# A Nanobody on a DUF1902 Domain: Reading the Interface One Substitution at a Time

## The surface under the binder

The target is a DUF1902 domain-containing protein from Enterobacterales, and the binder is a nanobody, a single antibody domain that makes contact mostly through three loops, CDR1 to CDR3. The nanobody covers a surface built from two elements: a group of strands with their connecting loops, and a helix running beside them. Greasy side chains sit at the middle of both, and acidic ones are scattered all around them. The binder therefore meets oily patches ringed by negative charge, with a lysine on the helix as an exception.

Every structure and every effect on binding described here was computed by a prediction model; none was measured in a laboratory.

Target sequence: MGVVITRIEAFVVNVIHDDMWIAECDELGLVTEAKTYDELTEKVWEIAPELYEINGLGDHSEVFRLKFVQEQSSDSRVAL

Starting nanobody: QVQLQESGGGLVQAGGSLRLSCAASGRTDSIFQMAWFRQTPGKEREFVAAIPWESGRTLYADSVKGRLTISRGNAKNTVSLQMNVLKPDDTAVYYCAALDESGGRYQSYWGQGTQVTVSS

The predicted pose of the binder on its target:
Amino acid sequence: MGVVITRIEAFVVNVIHDDMWIAECDELGLVTEAKTYDELTEKVWEIAPELYEINGLGDHSEVFRLKFVQEQSSDSRVAL
Amino acid sequence: QVQLQESGGGLVQAGGSLRLSCAASGRTDSIFQMAWFRQTPGKEREFVAAIPWESGRTLYADSVKGRLTISRGNAKNTVSLQMNVLKPDDTAVYYCAALDESGGRYQSYWGQGTQVTVSS
């Protein structure tokens, strides 16, 4: 009988647009980029499980959450 | 299969500097990111720095920002970690890691580690 472990706290993935869409998560050591936001989120979810295991946090059978955070300013808003 | 070899560790006084190097050999064509992690006895492995191969856009743990710098080395498939203003808390075994994507599978490779000891 397997036990699914769910982490309560989400890992914060900071999203930046600087020529490309860039995702960064210090806690996982994740950094990646893509031409579109949708492609970026797909890449993040492809990479994150491996990084979760690399950091010794758990394995692929565990559930963890990501919070995607993007800051925009009134003079440099970014269209999706 | 990918092999990683770290070098450059050693003893240094607090405030000093070291430069670590990691070379990847073998089937390296599918490596998309290289990184440094560290571990002290009795503690969990800790992320230090990462560099994606395509963009070169670096990422650092908060505890090392401004002091440690990851960069591509001069040789192919090599990364370096420049470590400045070292503190006793930086004492650890430093591991090089490579992330690989091949045939739709993600996997990681690790080096043997190199000891960094920072004395007060």

Residue numbers simply count along each chain, so the nanobody's do not follow a standard antibody numbering scheme. In the starting model, CDR2 lay over the strands. Its Leu59 packed against the target's Val31 and neighbors, and its Arg57 formed salt bridges with the target's Asp18 and Glu24. CDR3 followed the helix, where Leu99, Tyr106 and Ser108 met the target's Leu51, Glu46 and Glu50. Each candidate below was compared with the best design so far, which at first was this starting nanobody.

## The strand face, and CDR1 beside it

p.Leu59Pro, in CDR2: predicted binding deteriorated versus the best design so far, and the substitution was dropped. Leu59 had packed on the target's Glu24, Asp26, Gly29, Leu30 and Val31, a broad footprint for one side chain. With Pro59 the model gave no placement firm enough to read contacts from. Proline is more compact and more rigid than leucine, so it may have filled this patch poorly.

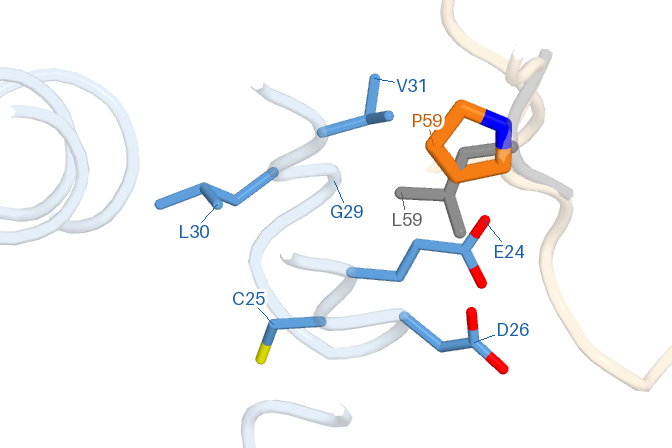
Close-up of p.Leu59Pro laid onto the earlier design's pose, with the old side chain in gray, the new one in orange and the target's residues, including Glu24, Leu30 and Val31, in blue. The close-ups each come from a single predicted structure, whose polar contacts are dashed; the text counts only contacts that most of the models share.

The next candidate paired p.Leu59Asn in CDR2 with p.Tyr106Phe in CDR3. Together they rendered the binder less sticky toward the target, according to the prediction, and neither was kept. Leu59 had the same strand contacts as before, while Tyr106 hydrogen-bonded to the target's Glu46 and packed on Glu46 and Ile47. The new pose was again too uncertain to interpret. Asparagine swaps a greasy group for a polar one, and phenylalanine lacks tyrosine's hydroxyl; either loss could have mattered, and this pair cannot separate them.

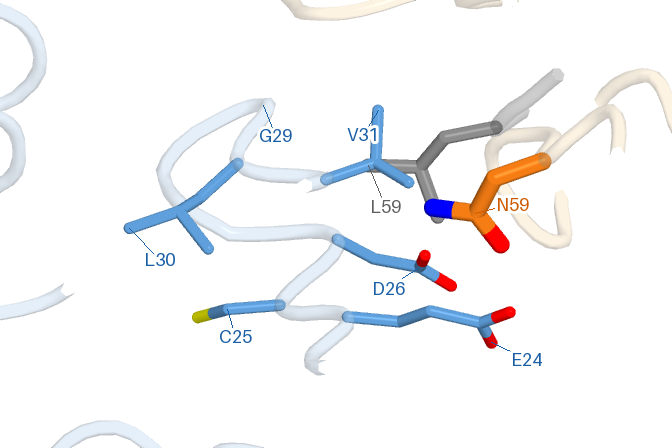
Close-up of p.Leu59Asn near the target's Glu24, Asp26, Leu30 and Val31.

The p.Phe32Glu variant, changed in CDR1, bound the target about equally, probably. The best design so far kept its phenylalanine. Phe32 had packed on the target's Ile47, on the helix. Glu32 gave up that greasy contact and formed a salt bridge with the target's Lys43 instead. The level result suggests that one interaction roughly paid for the other.

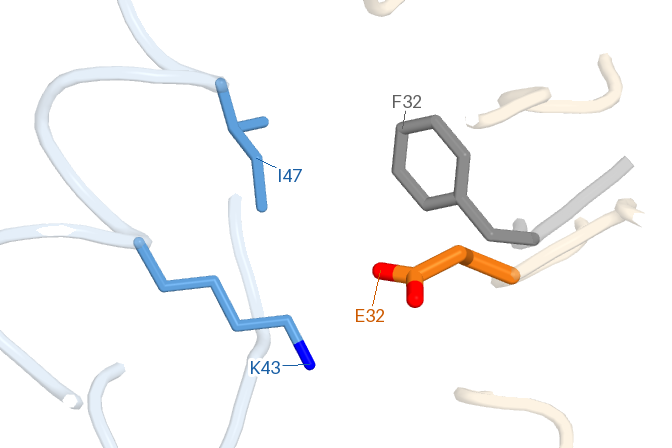
Close-up of p.Phe32Glu beside the target's Lys43 and Ile47.

Next came p.Pro52Ile, in CDR2. This variant was predicted to bind the target more tightly than the best design so far, and Ile52 was carried forward. Pro52 had packed only on the target's Val31, whereas Ile52 packed on Val31, Thr32 and Glu33. Nearby, Arg57 exchanged its salt bridge with the target's Glu24 for one with Glu33, and Leu59 lost its packing on Asp26. Isoleucine's larger greasy side chain probably helped by covering more of the strand.

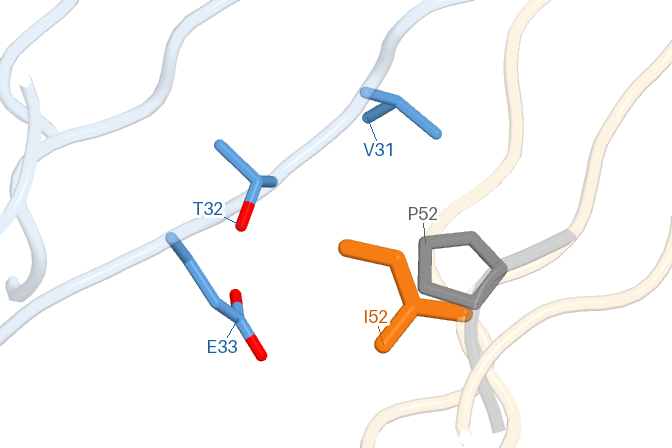
Close-up of p.Pro52Ile against the target's Val31, Thr32 and Glu33.

## CDR3 along the helix

Here is the call for p.Gln107Gly, in CDR3: predicted binding was flat. The substitution was not carried forward. Gln107 had only grazed the target's Glu50, and Gly107 did the same. A side chain that contributes so little contact can probably be removed at little cost.

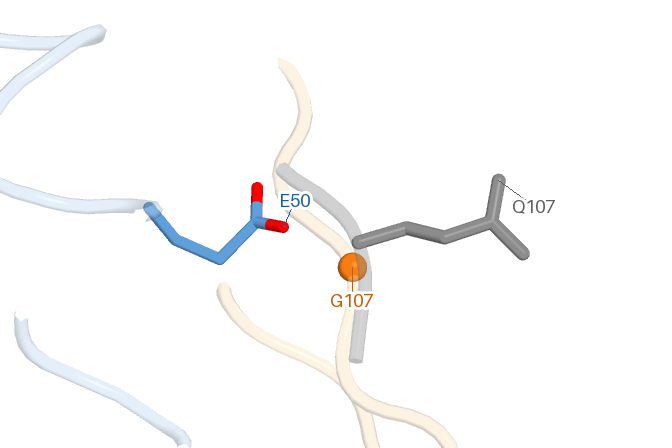
Close-up of p.Gln107Gly near the target's Glu50.

p.Tyr106Asn, one position earlier in CDR3: predicted binding held steady versus the best design so far, which kept its tyrosine. Tyr106 had hydrogen-bonded to the target's Glu46 and packed on Glu46 and Ile47. Asn106 lost the packing, but its side chain hydrogen-bonded to the backbone of Glu46. That polar contact may have offset the loss of the aromatic ring.

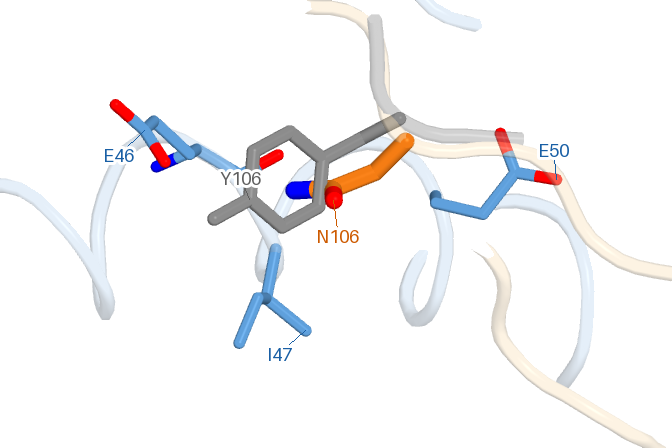
Close-up of p.Tyr106Asn near the target's Glu46, Ile47 and Glu50.

The next candidate combined p.Tyr106His with p.Ser108Asn, both in CDR3. The pair was predicted to make the binder less sticky toward the target, and the best design so far stood. His106 still packed on the target's Glu46 and Ile47 but lost the hydrogen bond to Glu46. Ser108 had reached the target's Glu50 with two hydrogen bonds, one from its backbone and one from its side chain; Asn108 kept only the side-chain bond, along with packing on Glu50 and Ile54. Leu99 also lost its packing on the target's Leu51. The decline fits this thinner set of helix contacts, but the two substitutions cannot be told apart.

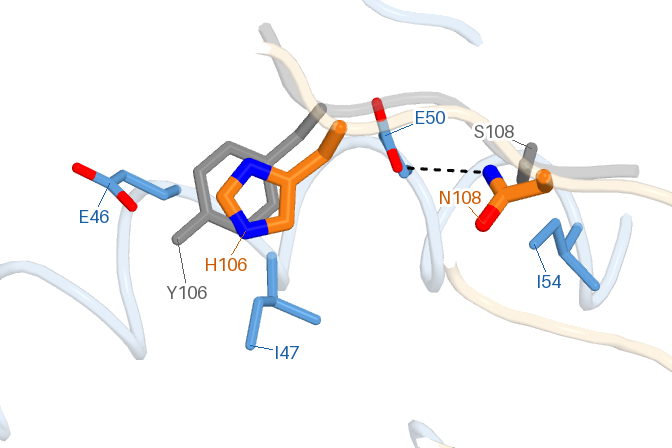
Close-up of p.Tyr106His + p.Ser108Asn near the target's Glu46, Ile47, Glu50 and Ile54.

## CDR2 over the acidic strands

The p.Leu59His variant, back in CDR2, bound the target worse, probably, and was dropped. Leu59 had been packing on the target's Glu24, Gly29, Leu30 and Val31; His59 packed on Ile22 and Val31. The whole pose shifted as well. Gln33 and Ala50 of the binder now packed on the target's Val31, while Ile52 lost that contact and Ser108 lost its packing on Glu50 and Ile54. Histidine is more polar than leucine, which probably suits this greasy spot less well.

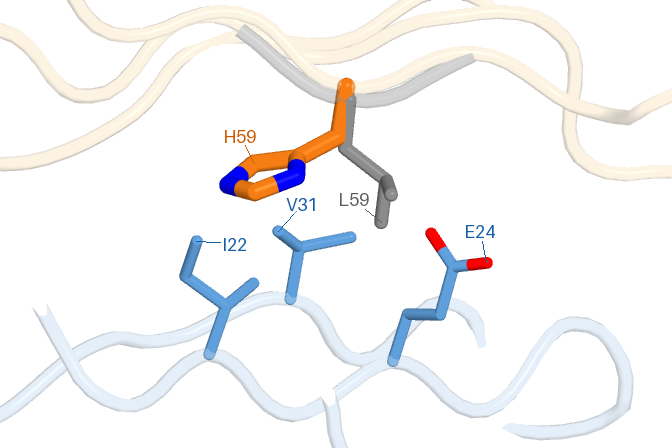
Close-up of p.Leu59His with the old binder laid onto the new pose, near the target's Ile22, Glu24 and Val31.

Next was p.Ser55Asp, also in CDR2. This variant was predicted to bind the target less tightly than the best design so far, so Ser55 stayed. Ser55 had hydrogen-bonded to the target's Glu33. Asp55 placed a second negative charge close to that glutamate, and repulsion between like charges is the likely reason for the decline.

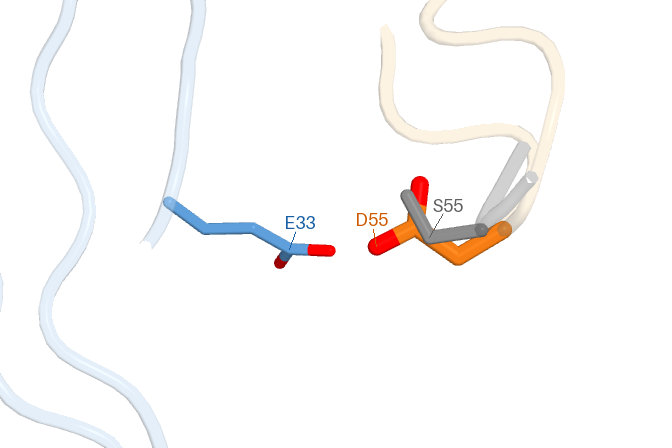
Close-up of p.Ser55Asp facing the target's Glu33.

## CDR1 and CDR3 against the helix

Here is the call for p.Phe32Asp + p.Gln107Gly, joining CDR1 and CDR3: predicted binding was up. Both substitutions were carried forward. The contacts do not explain this gain. Phe32 had packed on the target's Ile47, yet Asp32 made no lasting contact; Gly107 grazed Glu50 just as Gln107 had, and Tyr106 lost its hydrogen bond to Glu46. Since p.Gln107Gly alone had been level in the same background, the gain probably came from Asp32 or from the combination.

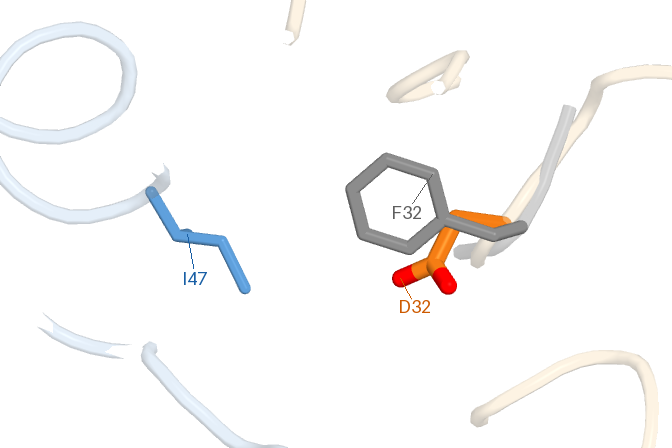
Close-up of p.Phe32Asp near the target's Ile47.

p.Leu99Thr, in CDR3: predicted binding deteriorated versus the best design so far, and Leu99 was retained. Leu99 had packed on the target's Leu51, and Thr99 made no steady contact there. Elsewhere, Tyr106 lost its packing on Glu46 and Ser108 lost its backbone hydrogen bond to Glu50. Arg57 traded a salt bridge with Glu33 for one with Asp18, Glu44 of the binder packed on the target's Gly56, and the backbone of Phe47 hydrogen-bonded to the target's Asn55. These gains evidently did not compensate in the prediction. Threonine is smaller and more polar than leucine, a likely poorer match for Leu51.

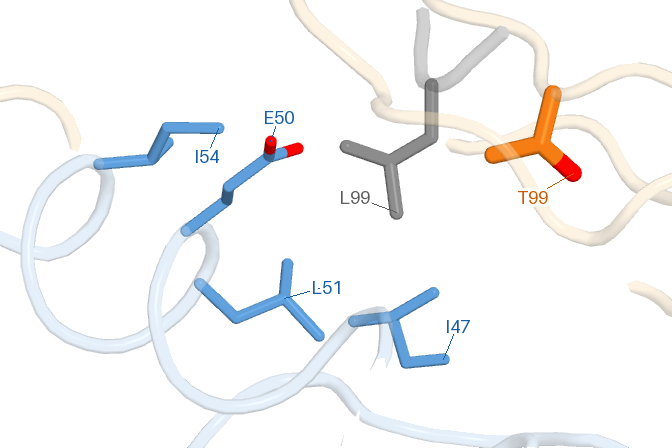
Close-up of p.Leu99Thr near the target's Ile47, Glu50, Leu51 and Ile54.

## Three loops, one interface

p.Thr58Pro, in CDR2, rendered the binder stickier toward the target, according to the prediction, and Pro58 was carried forward. Position 58 itself offers no explanation, because threonine and proline alike only skimmed the target's Glu24. The changes appeared in CDR1: Asp32 now hydrogen-bonded to the target's Thr32 and formed a salt bridge with Lys43, and Gln33's side chain hydrogen-bonded to the backbone of Gly29. Arg57 lost its packing on Val31 and its salt bridge with Glu33. The new polar contacts in CDR1 may account for the gain.

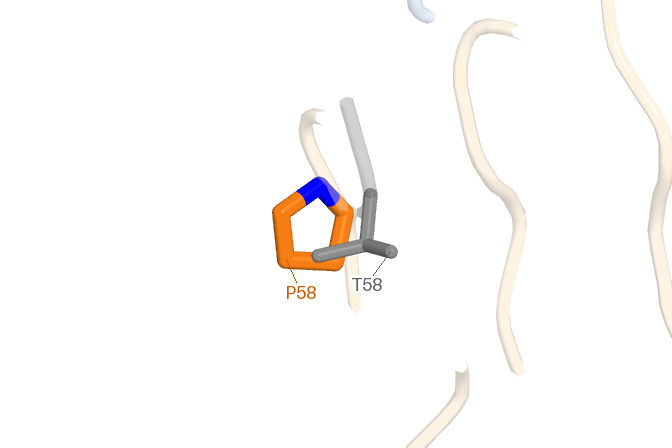
Close-up of p.Thr58Pro, where no target residue lies close enough to be drawn.

The candidate with p.Pro58Leu in CDR2 and p.Ser108Pro in CDR3 bound the target far worse, probably. Both were dropped. Pro58 had made little contact, while Ser108 had held the target's Glu50 through backbone and side-chain hydrogen bonds and packed on Glu50 and Ile54. The model settled on no trustworthy pose for the new pair. Proline lacks serine's hydroxyl, which may have contributed, but the share of each substitution remains unknown.

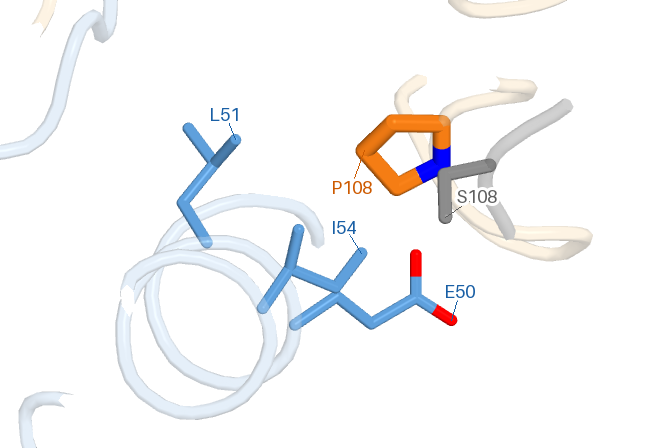
Close-up of p.Ser108Pro near the target's Glu50, Leu51 and Ile54.

Next came p.Asp32Gly, in CDR1. This variant was predicted to bind the target less tightly than the best design so far, and Asp32 remained. Asp32 had hydrogen-bonded to the target's Thr32 and formed a salt bridge with Lys43. Gly32, with no side chain to offer, made no steady contact. Losing the negative charge opposite the lysine probably explains the decline.

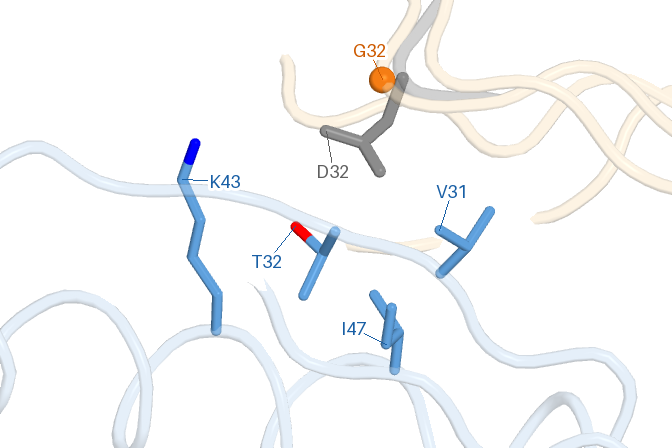
Close-up of p.Asp32Gly near the target's Val31, Thr32, Lys43 and Ile47.

Here is the call for p.Ser55Tyr + p.Leu99Ile, in CDR2 and CDR3: predicted binding was far down. Neither was kept. Tyr55 packed on the target's Met20 and Glu33 but lost serine's hydrogen bond to Glu33. Ile99 packed on Ile47 and Leu51, where Leu99 had packed on Glu50 and Leu51. Arg45 of the binder gained a hydrogen bond to the backbone of the target's Ile54, and the binder's Glu54 no longer crowded Glu33. The contacts do not account for so large a drop, though the bulk of tyrosine may have disturbed a spot that had held a small serine.

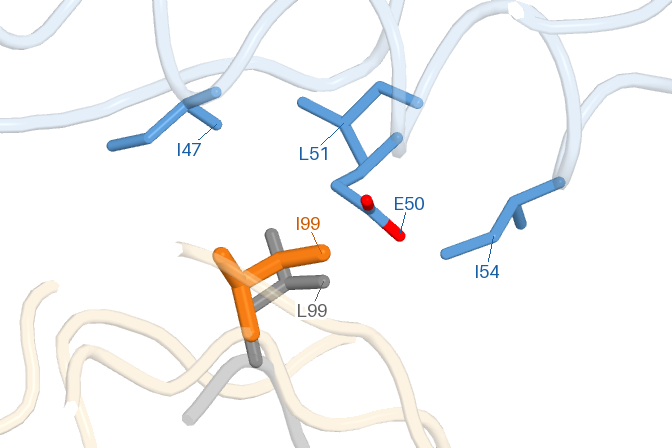
Close-up of p.Leu99Ile near the target's Ile47, Glu50, Leu51 and Ile54.

p.Asp32Ile, in CDR1: predicted binding deteriorated sharply versus the best design so far, which kept Asp32. The hydrogen bond to the target's Thr32 and the salt bridge with Lys43 both vanished, and Ile32 merely brushed Ile47. Other binder residues gained packing: Gln33 on Val31, Phe47 on Asp26 and Leu99 on Ile47. The binder's Glu54 also moved away from the like-charged Glu33. An uncharged, greasy side chain cannot replace aspartate's attraction to lysine, which is the likeliest reason for the loss.

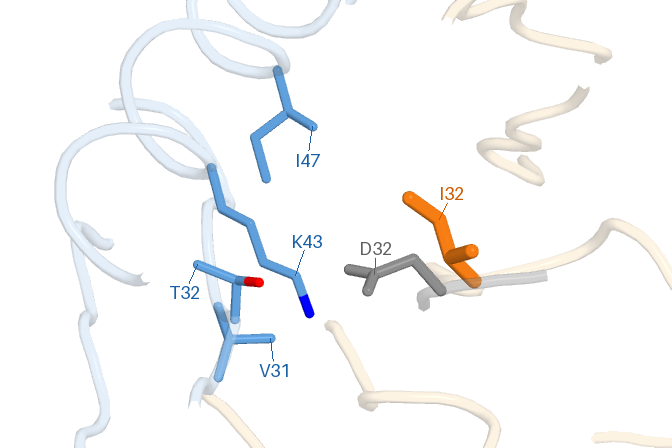
Close-up of p.Asp32Ile near the target's Val31, Thr32, Lys43 and Ile47.

The pairing of p.Ser55Thr in CDR2 with p.Ser108Asp in CDR3 was predicted to leave the binder far less sticky toward the target, and both were dropped. Thr55 scarcely met the target's Glu33, losing serine's hydrogen bond. Asp108 made no steady contact, so both hydrogen bonds to Glu50 and the packing on Glu50 and Ile54 were gone. Aspartate shares glutamate's negative charge, so repulsion at Glu50 may have contributed, but the pair leaves the blame undivided.

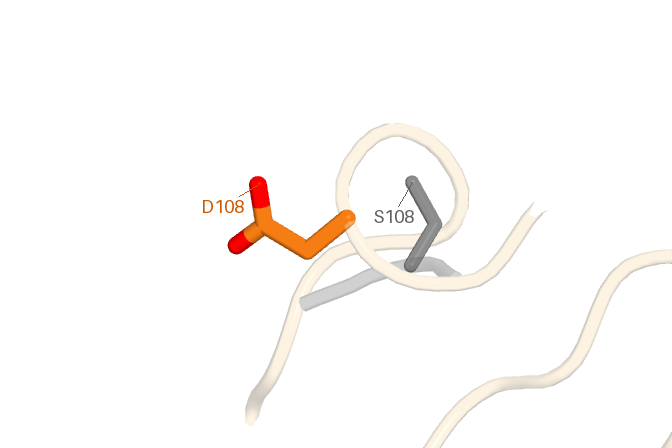
Close-up of p.Ser108Asp with the old binder laid onto the new pose, where no target residue lies close enough to be drawn.

## The assembled design

The overall best was the design carrying p.Phe32Asp + p.Pro52Ile + p.Thr58Pro + p.Gln107Gly. It was predicted to bind far better than the starting nanobody, with moderate confidence in the modelled interface.

Final nanobody: QVQLQESGGGLVQAGGSLRLSCAASGRTDSIDQMAWFRQTPGKEREFVAAIIWESGRPLYADSVKGRLTISRGNAKNTVSLQMNVLKPDDTAVYYCAALDESGGRYGSYWGQGTQVTVSS

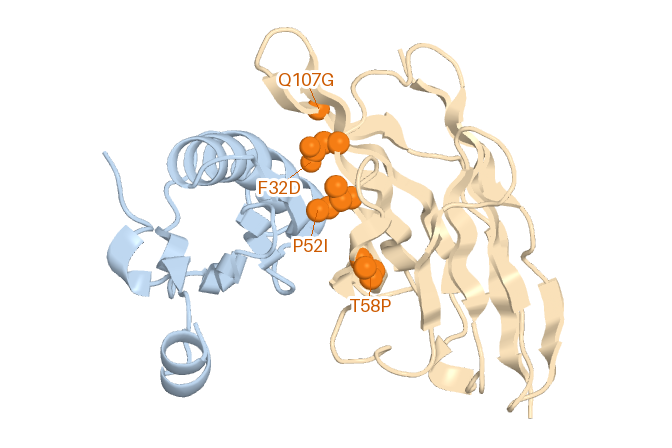
The whole final complex, with the target in pale blue, the binder in pale orange and the side chains that differ from the start as orange spheres.

## What this target wants from a binder

Over the strands, the predictions favor greasy side chains at two CDR2 positions. Leucine at 59 outdid proline and histidine on their own, and asparagine did no better in a pair. Isoleucine at 52 improved on proline, with wider packing around the target's Val31. Position 55 seems to want a small serine that can hydrogen-bond to Glu33. Aspartate there was predicted to weaken binding by itself, while tyrosine and threonine were tested only in failing pairs.

Along the helix, position 32 favors a negative charge near the target's Lys43. Aspartate is the better supported choice: glutamate merely matched the original phenylalanine, and replacing aspartate with glycine or isoleucine was predicted to cost binding. Leucine at 99 suits the target's Leu51, and threonine did not replace it. Serine at 108 looks valuable for its bonds to Glu50, although every substitution there arrived with a partner. Position 106 is more forgiving, since asparagine held level with tyrosine.

Positions with little contact still deserve attention. Glycine at 107 was neutral alone, and proline at 58 was predicted to help for reasons its own contacts do not show.

Above all, the predictions advise against adding negative charge beside the target's Glu33, and urge caution near Glu50. The binder's own Glu54 and Asp62 still sit close to the like-charged Glu33 and Asp26, and substitutions at those two positions remain untested.